A methionine at the very end of the target chain marks this binding site, which otherwise mixes nonpolar side chains with polar and charged ones across helix, strand and loop. The target is the probable cyclase otaY from Aspergillus carbonarius, and the binder is an antibody Fv. All structures and binding effects here come from computation, not experiment.

Target sequence: MTTPTPTTLKHHATTILTTLVNDRQTAAIEHLLHPTITLKHNDLPAMSKSELIAFWPEVLAQSPHFRVQIRDVIAEGNKVWVYSRVEGRLGEGVMDDFHMMVFDEEGLVVRSTGVQRVVEGEM

Starting design: VH: QVQLVQSGAEVKKPGASVKVSCKASGYAFFLFYMHWVRQAPGQGLEWMGRILPEFGRTKYAPRLQDRVTMTRDTSTSTVYMELSSLRSEDTAVYYCARLDLRLGTYWGQGTTVTVSS VL: DVVMTQSPLSLPVTLGQPASISCKSSQSLLDSDGDTKLNWFQQRPGQSPRRLIYEASNRSSGVPDRFSGSGSGTDFTLKISRVEAEDVGVYYCMQRLHVPLTFGQGTRLEIK

Here is the predicted structure of the unmutated complex.
Amino acid sequence: MTTPTPTTLKHHATTILTTLVNDRQTAAIEHLLHPTITLKHNDLPAMSKSELIAFWPEVLAQSPHFRVQIRDVIAEGNKVWVYSRVEGRLGEGVMDDFHMMVFDEEGLVVRSTGVQRVVEGEM
Amino acid sequence: QVQLVQSGAEVKKPGASVKVSCKASGYAFFLFYMHWVRQAPGQGLEWMGRILPEFGRTKYAPRLQDRVTMTRDTSTSTVYMELSSLRSEDTAVYYCARLDLRLGTYWGQGTTVTVSS
Amino acid sequence: DVVMTQSPLSLPVTLGQPASISCKSSQSLLDSDGDTKLNWFQQRPGQSPRRLIYEASNRSSGVPDRFSGSGSGTDFTLKISRVEAEDVGVYYCMQRLHVPLTFGQGTRLEIK
Repeated sequence: MTTPTPTTLKHHATTILTTLVNDRQTAAIEHLLHPTITLKHNDLPAMSKSELIAFWPEVLAQSPHFRVQIRDVIAEGNKVWVYSRVEGRLGEGVMDDFHMMVFDEEGLVVRSTGVQRVVEGEM
Repeated sequence: QVQLVQSGAEVKKPGASVKVSCKASGYAFFLFYMHWVRQAPGQGLEWMGRILPEFGRTKYAPRLQDRVTMTRDTSTSTVYMELSSLRSEDTAVYYCARLDLRLGTYWGQGTTVTVSS
Repeated sequence: DVVMTQSPLSLPVTLGQPASISCKSSQSLLDSDGDTKLNWFQQRPGQSPRRLIYEASNRSSGVPDRFSGSGSGTDFTLKISRVEAEDVGVYYCMQRLHVPLTFGQGTRLEIK
């Protein structure tokens, strides 16, 4: 197996975000997540893969207008940084969203760290 | 199974503060708003505010914003509502509630706070 | 604040008969996405409230189909097609478009 290129890793990173949020299809990206992935979000405890899969449908049900727009993506080595604009999470607000994803040699995400800043409105 | 369990009844004197806890289980605690709603004896429901545990961000009813503080502890999946400068008019049952947009709602059992001299 | 006005405030009903509760808001509850931010709650004696209807007309899971909601803009109605003994309690409408969130005064449903 060859090490994925930065272009491939950028594609994986943005596909994960747009599939979860815009396409609202959790199962379609499960194969891109390493079984032991940790999903860190702001100062909250890390979430596991099984927790994400179990709870994401509730997030979508609560957020019918939830959308992400990819603004910029940079890759270096096995890390990808994604800057995006997020709307409609919990019905209100616009956020800047920054995710850094770390990939293994097979192109699976082993760690994702996200930070967000409210830009407009209330969450 | 989603559960919201609140702390026990409180009796307070005017001018004191009260802090009510609400421990959540059975869902991804930090991803959903928790609301606080109170009900004075024989009266209707009054929304006090909400907190998103993910950010700790709050929105309070303007009438109460100078006296109410909502916080959370993500390690124990618990939210808190503190109301200061208590008056007799603050005597009520206080509820925490998850008021989902499209899923059902989940309410705590209520906490009676009595303010009397 | 958005004022939510319910009528009637007291509603005695004979078992098996229909009941209807009106709720009017002082402002439109239609948001920019086309969603109507009006909920109906039931509070049985001695219990916490529970949601019956969301977005004006959608029945919450586990709520009997004898409950229905209708209306748009500022005028809303909750109907019970056949009142049962377990329906005794206080019914509240609530708007969630404008902060602060506000409830109607409540309608007490009683069996005659």

Binder residues carry H: or L: for the heavy or light chain, and target residues have no prefix. Numbering is sequential along each chain and follows no antibody scheme. Each variant is made from, and compared with, the reference, meaning the best design so far.

## H:Arg102 to Phe

What happens when H:Arg102, in CDR-H3, is swapped to Phe?

Computed binding goes down. The arginine rests against target Pro64, whereas the phenylalanine variant has no reliable pose. Aromatic rings often pair well with proline, but that generality does not help here, perhaps because the position needs flexibility or charge. The starting design remains the reference.

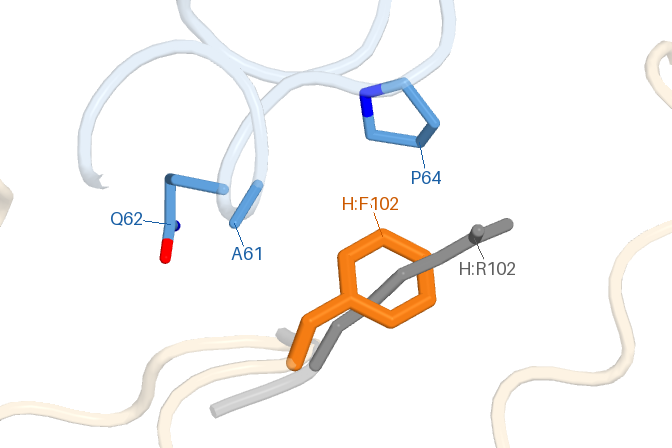
H:Arg102 to Phe beside target Ala61, Gln62 and Pro64, with the old side chain gray, the new one orange and target residues blue. Only one of the repeated predictions is pictured each time, with dashes for its possible hydrogen bonds; some don't hold up in repeat predictions, and the text doesn't count them.

## H:Asp100 to Asn

Does removing a charge from CDR-H3, by swapping H:Asp100 to Asn, make a difference?

The swap is predicted to impair binding. The aspartate lies against target Gln62, and with asparagine the complex cannot be placed with confidence. The two side chains are nearly the same size, so charge or hydrogen bonding is a likelier cause than fit. The aspartate stays.

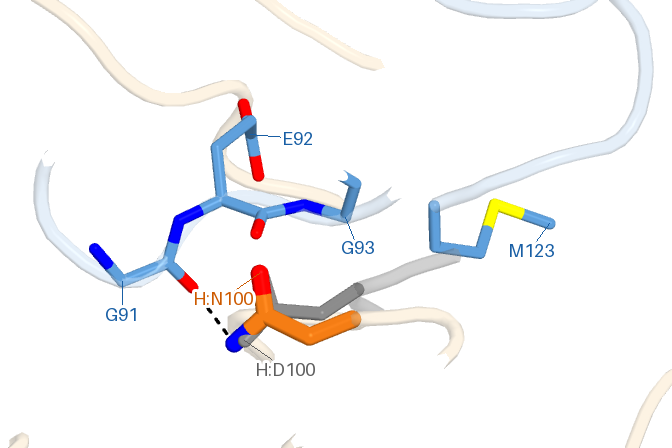
H:Asp100 to Asn, with the old binder laid onto the new pose and target Gly91, Glu92, Gly93 and Met123 drawn.

## L:Asp35 to Asn

How does the same chemical change fare in CDR-L1, as L:Asp35 to Asn?

This variant ranks worse and is dropped. The aspartate hydrogen-bonds to target His65. A neutral amide may be a poorer partner for that histidine than a carboxylate, although the new pose is too uncertain to show it.

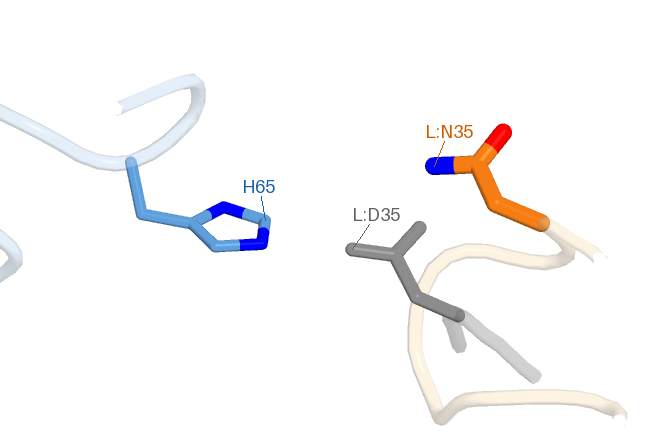
L:Asp35 to Asn next to target His65.

## H:Leu31 to Met and H:Tyr33 to Phe

What do two CDR-H1 swaps, H:Leu31 to Met and H:Tyr33 to Phe, do together?

Computed binding is about unchanged. Methionine keeps leucine's contact with target Val59 and adds a backbone hydrogen bond to Arg89. Phenylalanine still sits against Leu90 and Met123 but, lacking a hydroxyl, loses the hydrogen bond to the Met123 backbone.

Elsewhere, H:Arg57 meets Met123 as H:Leu52 leaves it, H:Leu101 settles against Gln62, and the L:Ser32 backbone bonds to Glu92. Gains and losses may cancel, but the swaps cannot be judged separately. Neither is kept.

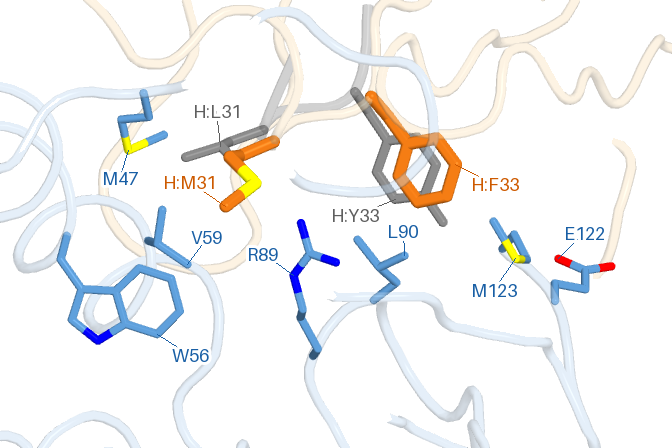
H:Leu31 to Met and H:Tyr33 to Phe among target residues including Val59, Arg89, Leu90 and Met123.

## H:Phe30 to Val

What follows from shrinking H:Phe30 to Val in CDR-H1?

The modelled interaction gets weaker. The ring covers target Leu44 and Met47, a nonpolar patch on a loop. Valine is also nonpolar but may be too short to span it, and the variant yields no trustworthy pose. The reference keeps its phenylalanine.

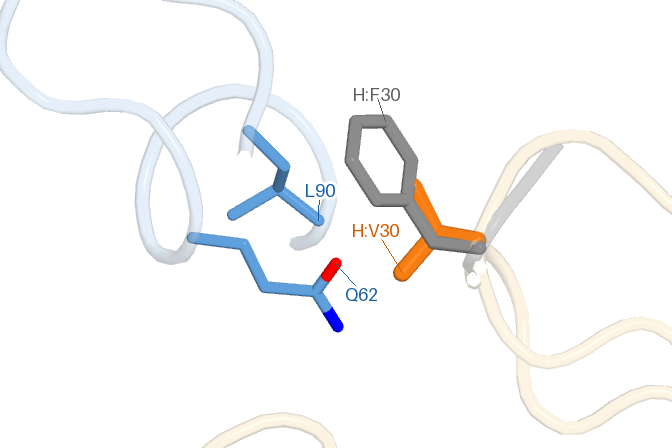
H:Phe30 to Val, with the old binder overlaid on the new pose and target Gln62 and Leu90 drawn.

## H:Ala28 to Val

What about enlarging a nearby CDR-H1 residue, H:Ala28 to Val?

Binding is predicted to suffer, so alanine stays. Its methyl group touches target Phe55, on a helix. A branched side chain might crowd that spot or disturb the binder's loop, but without a dependable pose the contacts cannot settle the matter.

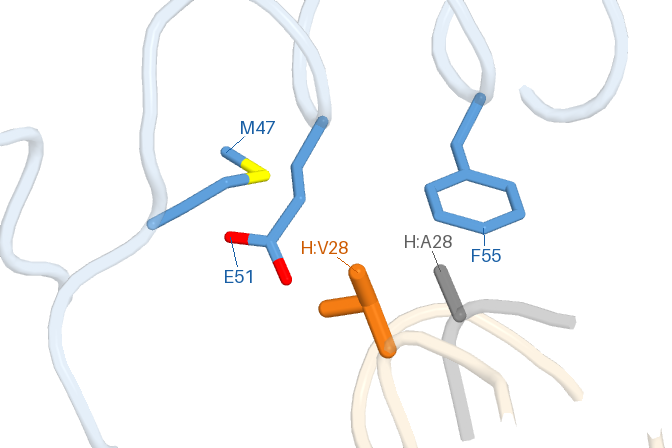
H:Ala28 to Val near target Met47, Glu51 and Phe55.

## H:Arg102 to Met

How does a long, flexible, uncharged replacement perform, with H:Arg102 swapped to Met?

It ranks worse than the reference and is set aside. Whether methionine retains arginine's contact with target Pro64 is unclear, because the pose is uncertain. Since both Phe and Met fall short, flexibility alone seems insufficient, and arginine's charged, hydrogen-bonding tip may matter.

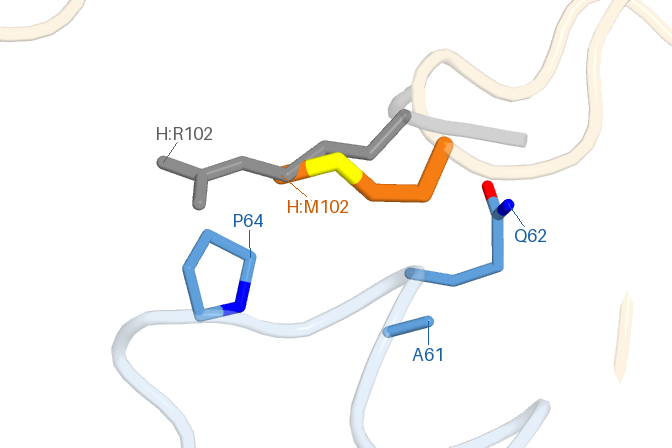
H:Arg102 to Met beside target Ala61, Gln62 and Pro64.

## H:Phe55 to Asp

What is the effect of H:Phe55 to Asp in CDR-H2?

Computed binding drops. The binder's ring lies against target Asn42, Met95 and Gln116, while the aspartate variant finds no convincing placement. A small carboxylate probably covers this uncharged surface poorly and is costly to remove from water. The swap is discarded.

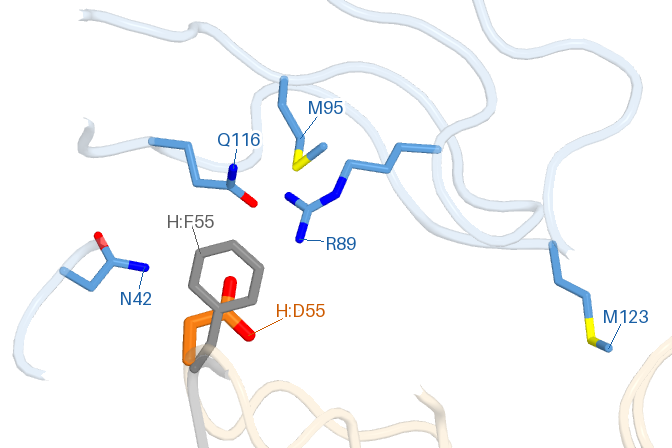
H:Phe55 to Asp with target Asn42, Arg89, Met95, Gln116 and Met123.

## H:Leu103 to His

Which way does the prediction move with H:Leu103 to His in CDR-H3?

Computed binding goes up. Leucine touches target Glu58 and Ala61, and histidine keeps only Ala61, but its neighbours change their contacts with Gln62. H:Leu101 and H:Arg102 now press against that glutamine, and the H:Arg102 backbone hydrogen-bonds to it. Meanwhile H:Asp100 leaves Gln62, H:Phe32 leaves Glu58, and H:Leu52 leaves Met123.

The benefit may therefore come from how the whole loop sits around Gln62. This variant becomes the reference.

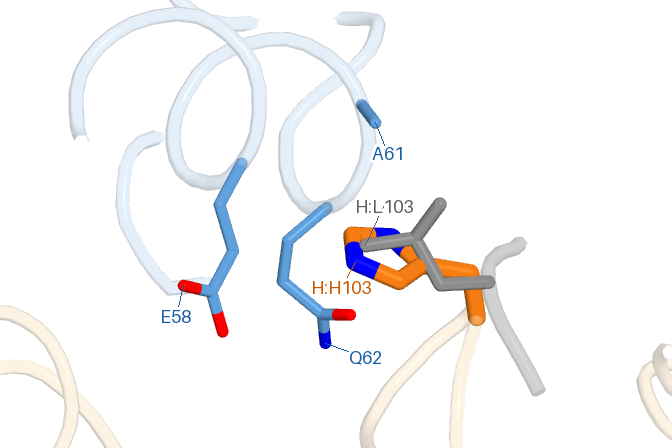
H:Leu103 to His alongside target Glu58, Ala61 and Gln62.

## H:Arg57 to Ile

What does H:Arg57 to Ile, in CDR-H2, do to the new reference?

The swap is predicted to improve binding and is carried forward. Both side chains contact target Val118, on a strand. The arginine's salt bridge to Glu122, seen in the starting design, is already absent from the reference, so a compact nonpolar residue may suit the valine at little cost. H:Ala28 also loses touch with target Phe55, and no new contact accounts for the gain.

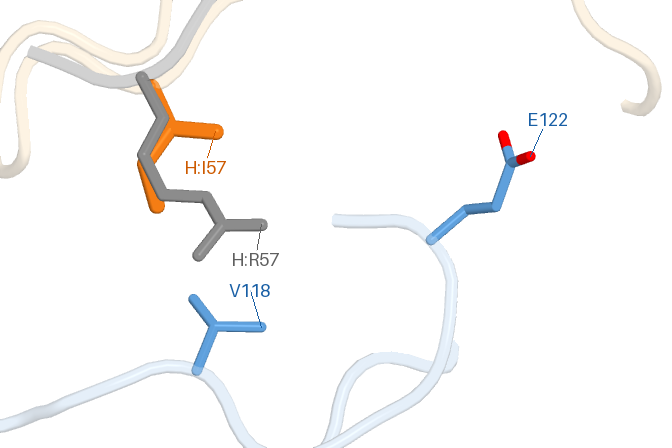
H:Arg57 to Ile near target Val118 and Glu122.

## H:Leu101 to Lys

How does CDR-H3 respond to an added positive charge, from H:Leu101 to Lys?

The modelled interaction gets far weaker. Leucine nestles against target Gln62, and with lysine no credible pose emerges. A charge in this snug position may disrupt the loop's fit, though that is only an inference. Leucine is retained.

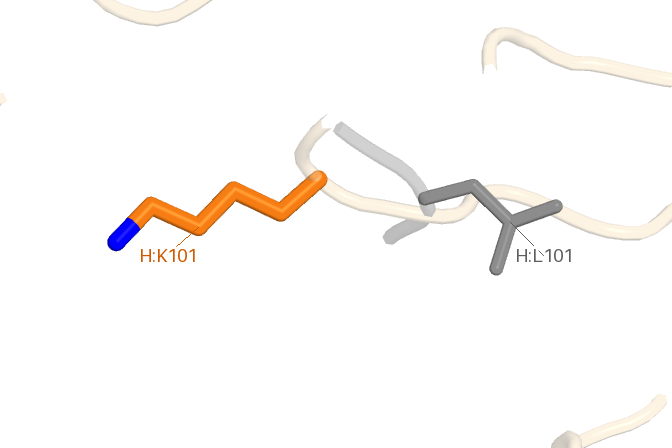
H:Leu101 to Lys, with the old binder laid onto the new pose and no target residue close enough to draw.

## H:Tyr27 to Leu

What comes of swapping H:Tyr27 to Leu in CDR-H1?

The variant ranks worse, leaving the reference as it is. Tyrosine spans target Leu44, Met47 and Phe55. Leucine keeps Phe55 but exchanges the other two for Glu51, and the pose shifts.

H:Phe32 moves from Leu90 to Glu58, H:Glu54 trades its hydrogen bond with Asn42 for contact with Leu44, H:Ile57 reaches Met123, and H:Leu101 leaves Gln62. The broad aromatic ring probably helps hold the binder's orientation.

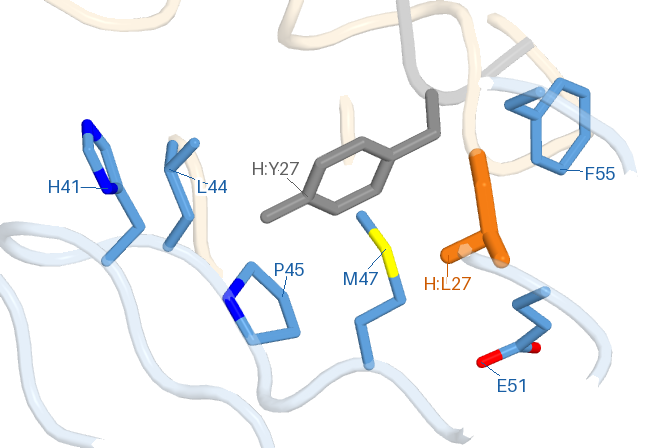
H:Tyr27 to Leu among target residues including Leu44, Met47, Glu51 and Phe55.

## L:Ser32 to Arg and L:Asp33 to Asn

What results from combining L:Ser32 to Arg with L:Asp33 to Asn in CDR-L1?

The modelled interaction gets stronger. Serine hydrogen-bonds to target Glu92 through both backbone and side chain. Arginine keeps the backbone bond, lies along Glu92, bonds to the glutamate's own backbone and forms a salt bridge with it. Asparagine preserves aspartate's contact with His65 while removing a negative charge close to Glu92.

Both swaps plausibly suit an acidic neighbour, but neither is tested alone, so the credit cannot be divided. Both enter the reference.

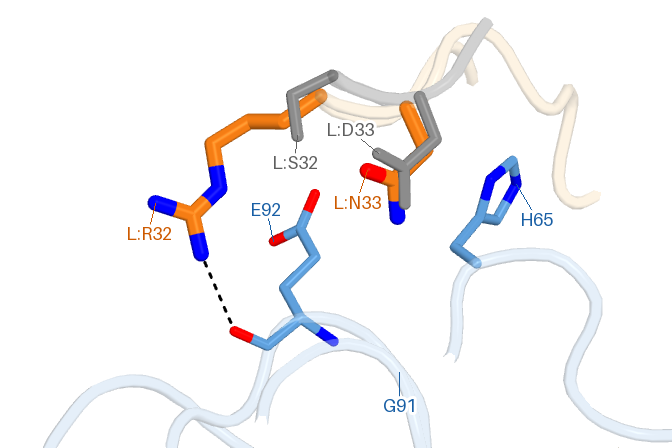
L:Ser32 to Arg and L:Asp33 to Asn with target His65, Gly91 and Glu92.

## H:Phe55 to Asp and H:His103 to Val

How does H:Phe55 to Asp fare when paired with H:His103 to Val?

Together they are predicted to impair binding, and neither is adopted. The phenylalanine's contacts with target Met95 and Gln116 vanish, and aspartate makes no lasting contact in their place. Valine preserves both the Ala61 contact and the backbone hydrogen bond to Gln62 that histidine makes in this reference.

Farther away, H:Tyr27 moves from Met47 to Glu51, H:Arg50 meets Met123, H:Phe30 leaves Pro45, and H:Tyr33 loses its bond to the Met123 backbone. The aspartate is the likelier cause, since it ranks worse alone in the starting design, but valine's effect is not isolated.

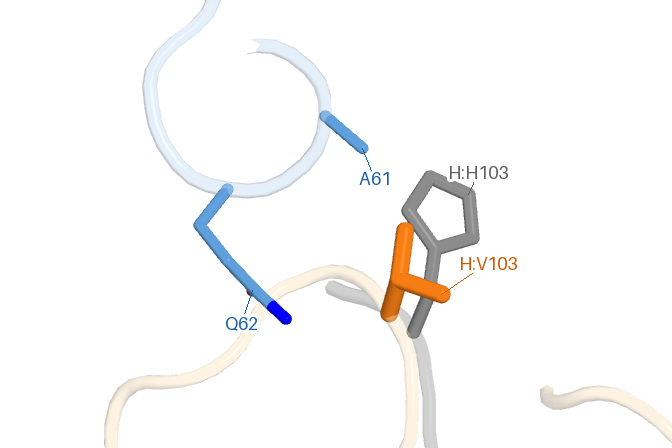
H:His103 to Val beside target Ala61 and Gln62.

## The resulting design

The best design carries H:Leu103 to His, H:Arg57 to Ile, L:Ser32 to Arg and L:Asp33 to Asn. It ranks far better than the start, and its interface is predicted with moderate confidence.

Final design: VH: QVQLVQSGAEVKKPGASVKVSCKASGYAFFLFYMHWVRQAPGQGLEWMGRILPEFGITKYAPRLQDRVTMTRDTSTSTVYMELSSLRSEDTAVYYCARLDLRHGTYWGQGTTVTVSS VL: DVVMTQSPLSLPVTLGQPASISCKSSQSLLDRNGDTKLNWFQQRPGQSPRRLIYEASNRSSGVPDRFSGSGSGTDFTLKISRVEAEDVGVYYCMQRLHVPLTFGQGTRLEIK

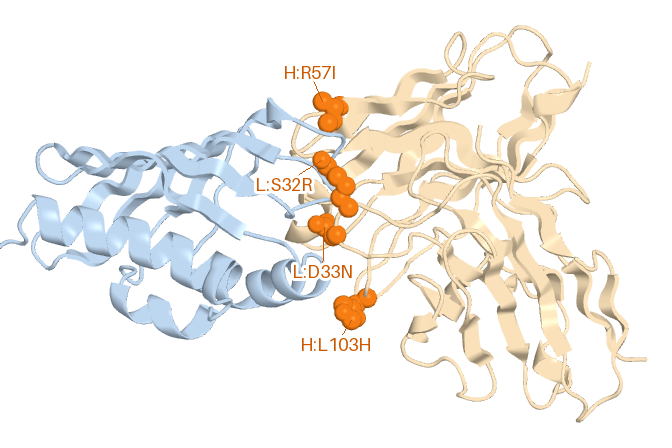
The whole final complex, with the target pale blue, the binder pale orange and side chains that differ from the start as orange spheres.

## What the target wants

The predictions favor aromatic rings at H:Tyr27 and H:Phe30, over the nonpolar patch formed by target Leu44, Pro45, Met47 and Phe55, and at H:Phe55, against Met95 and Gln116. Around target Ala61, Gln62 and Pro64, they favor a CDR-H3 with H:Asp100, nonpolar H:Leu101, H:Arg102 and H:His103. Isoleucine is preferred to arginine at H:57, although its Val118 contact does not persist in the final model.

On the light chain, the favored pattern is positive L:Arg32 with neutral L:Asn33 near target Glu92, while L:Asp35 stays acidic for His65. The final model also pairs H:Glu54 with Arg89, H:Arg72 with Asp43, and H:Arg50 and H:Lys59 with Glu122, though no variant tests these salt bridges. H:Tyr33 and H:Leu52 cover Leu90 and the terminal Met123.

The predictions argue against smaller aliphatic residues at H:27 and H:30, valine at H:28, an acid at H:55, and neutral replacements at H:100, H:102 or L:35. Above all, they disfavor lysine in place of H:Leu101.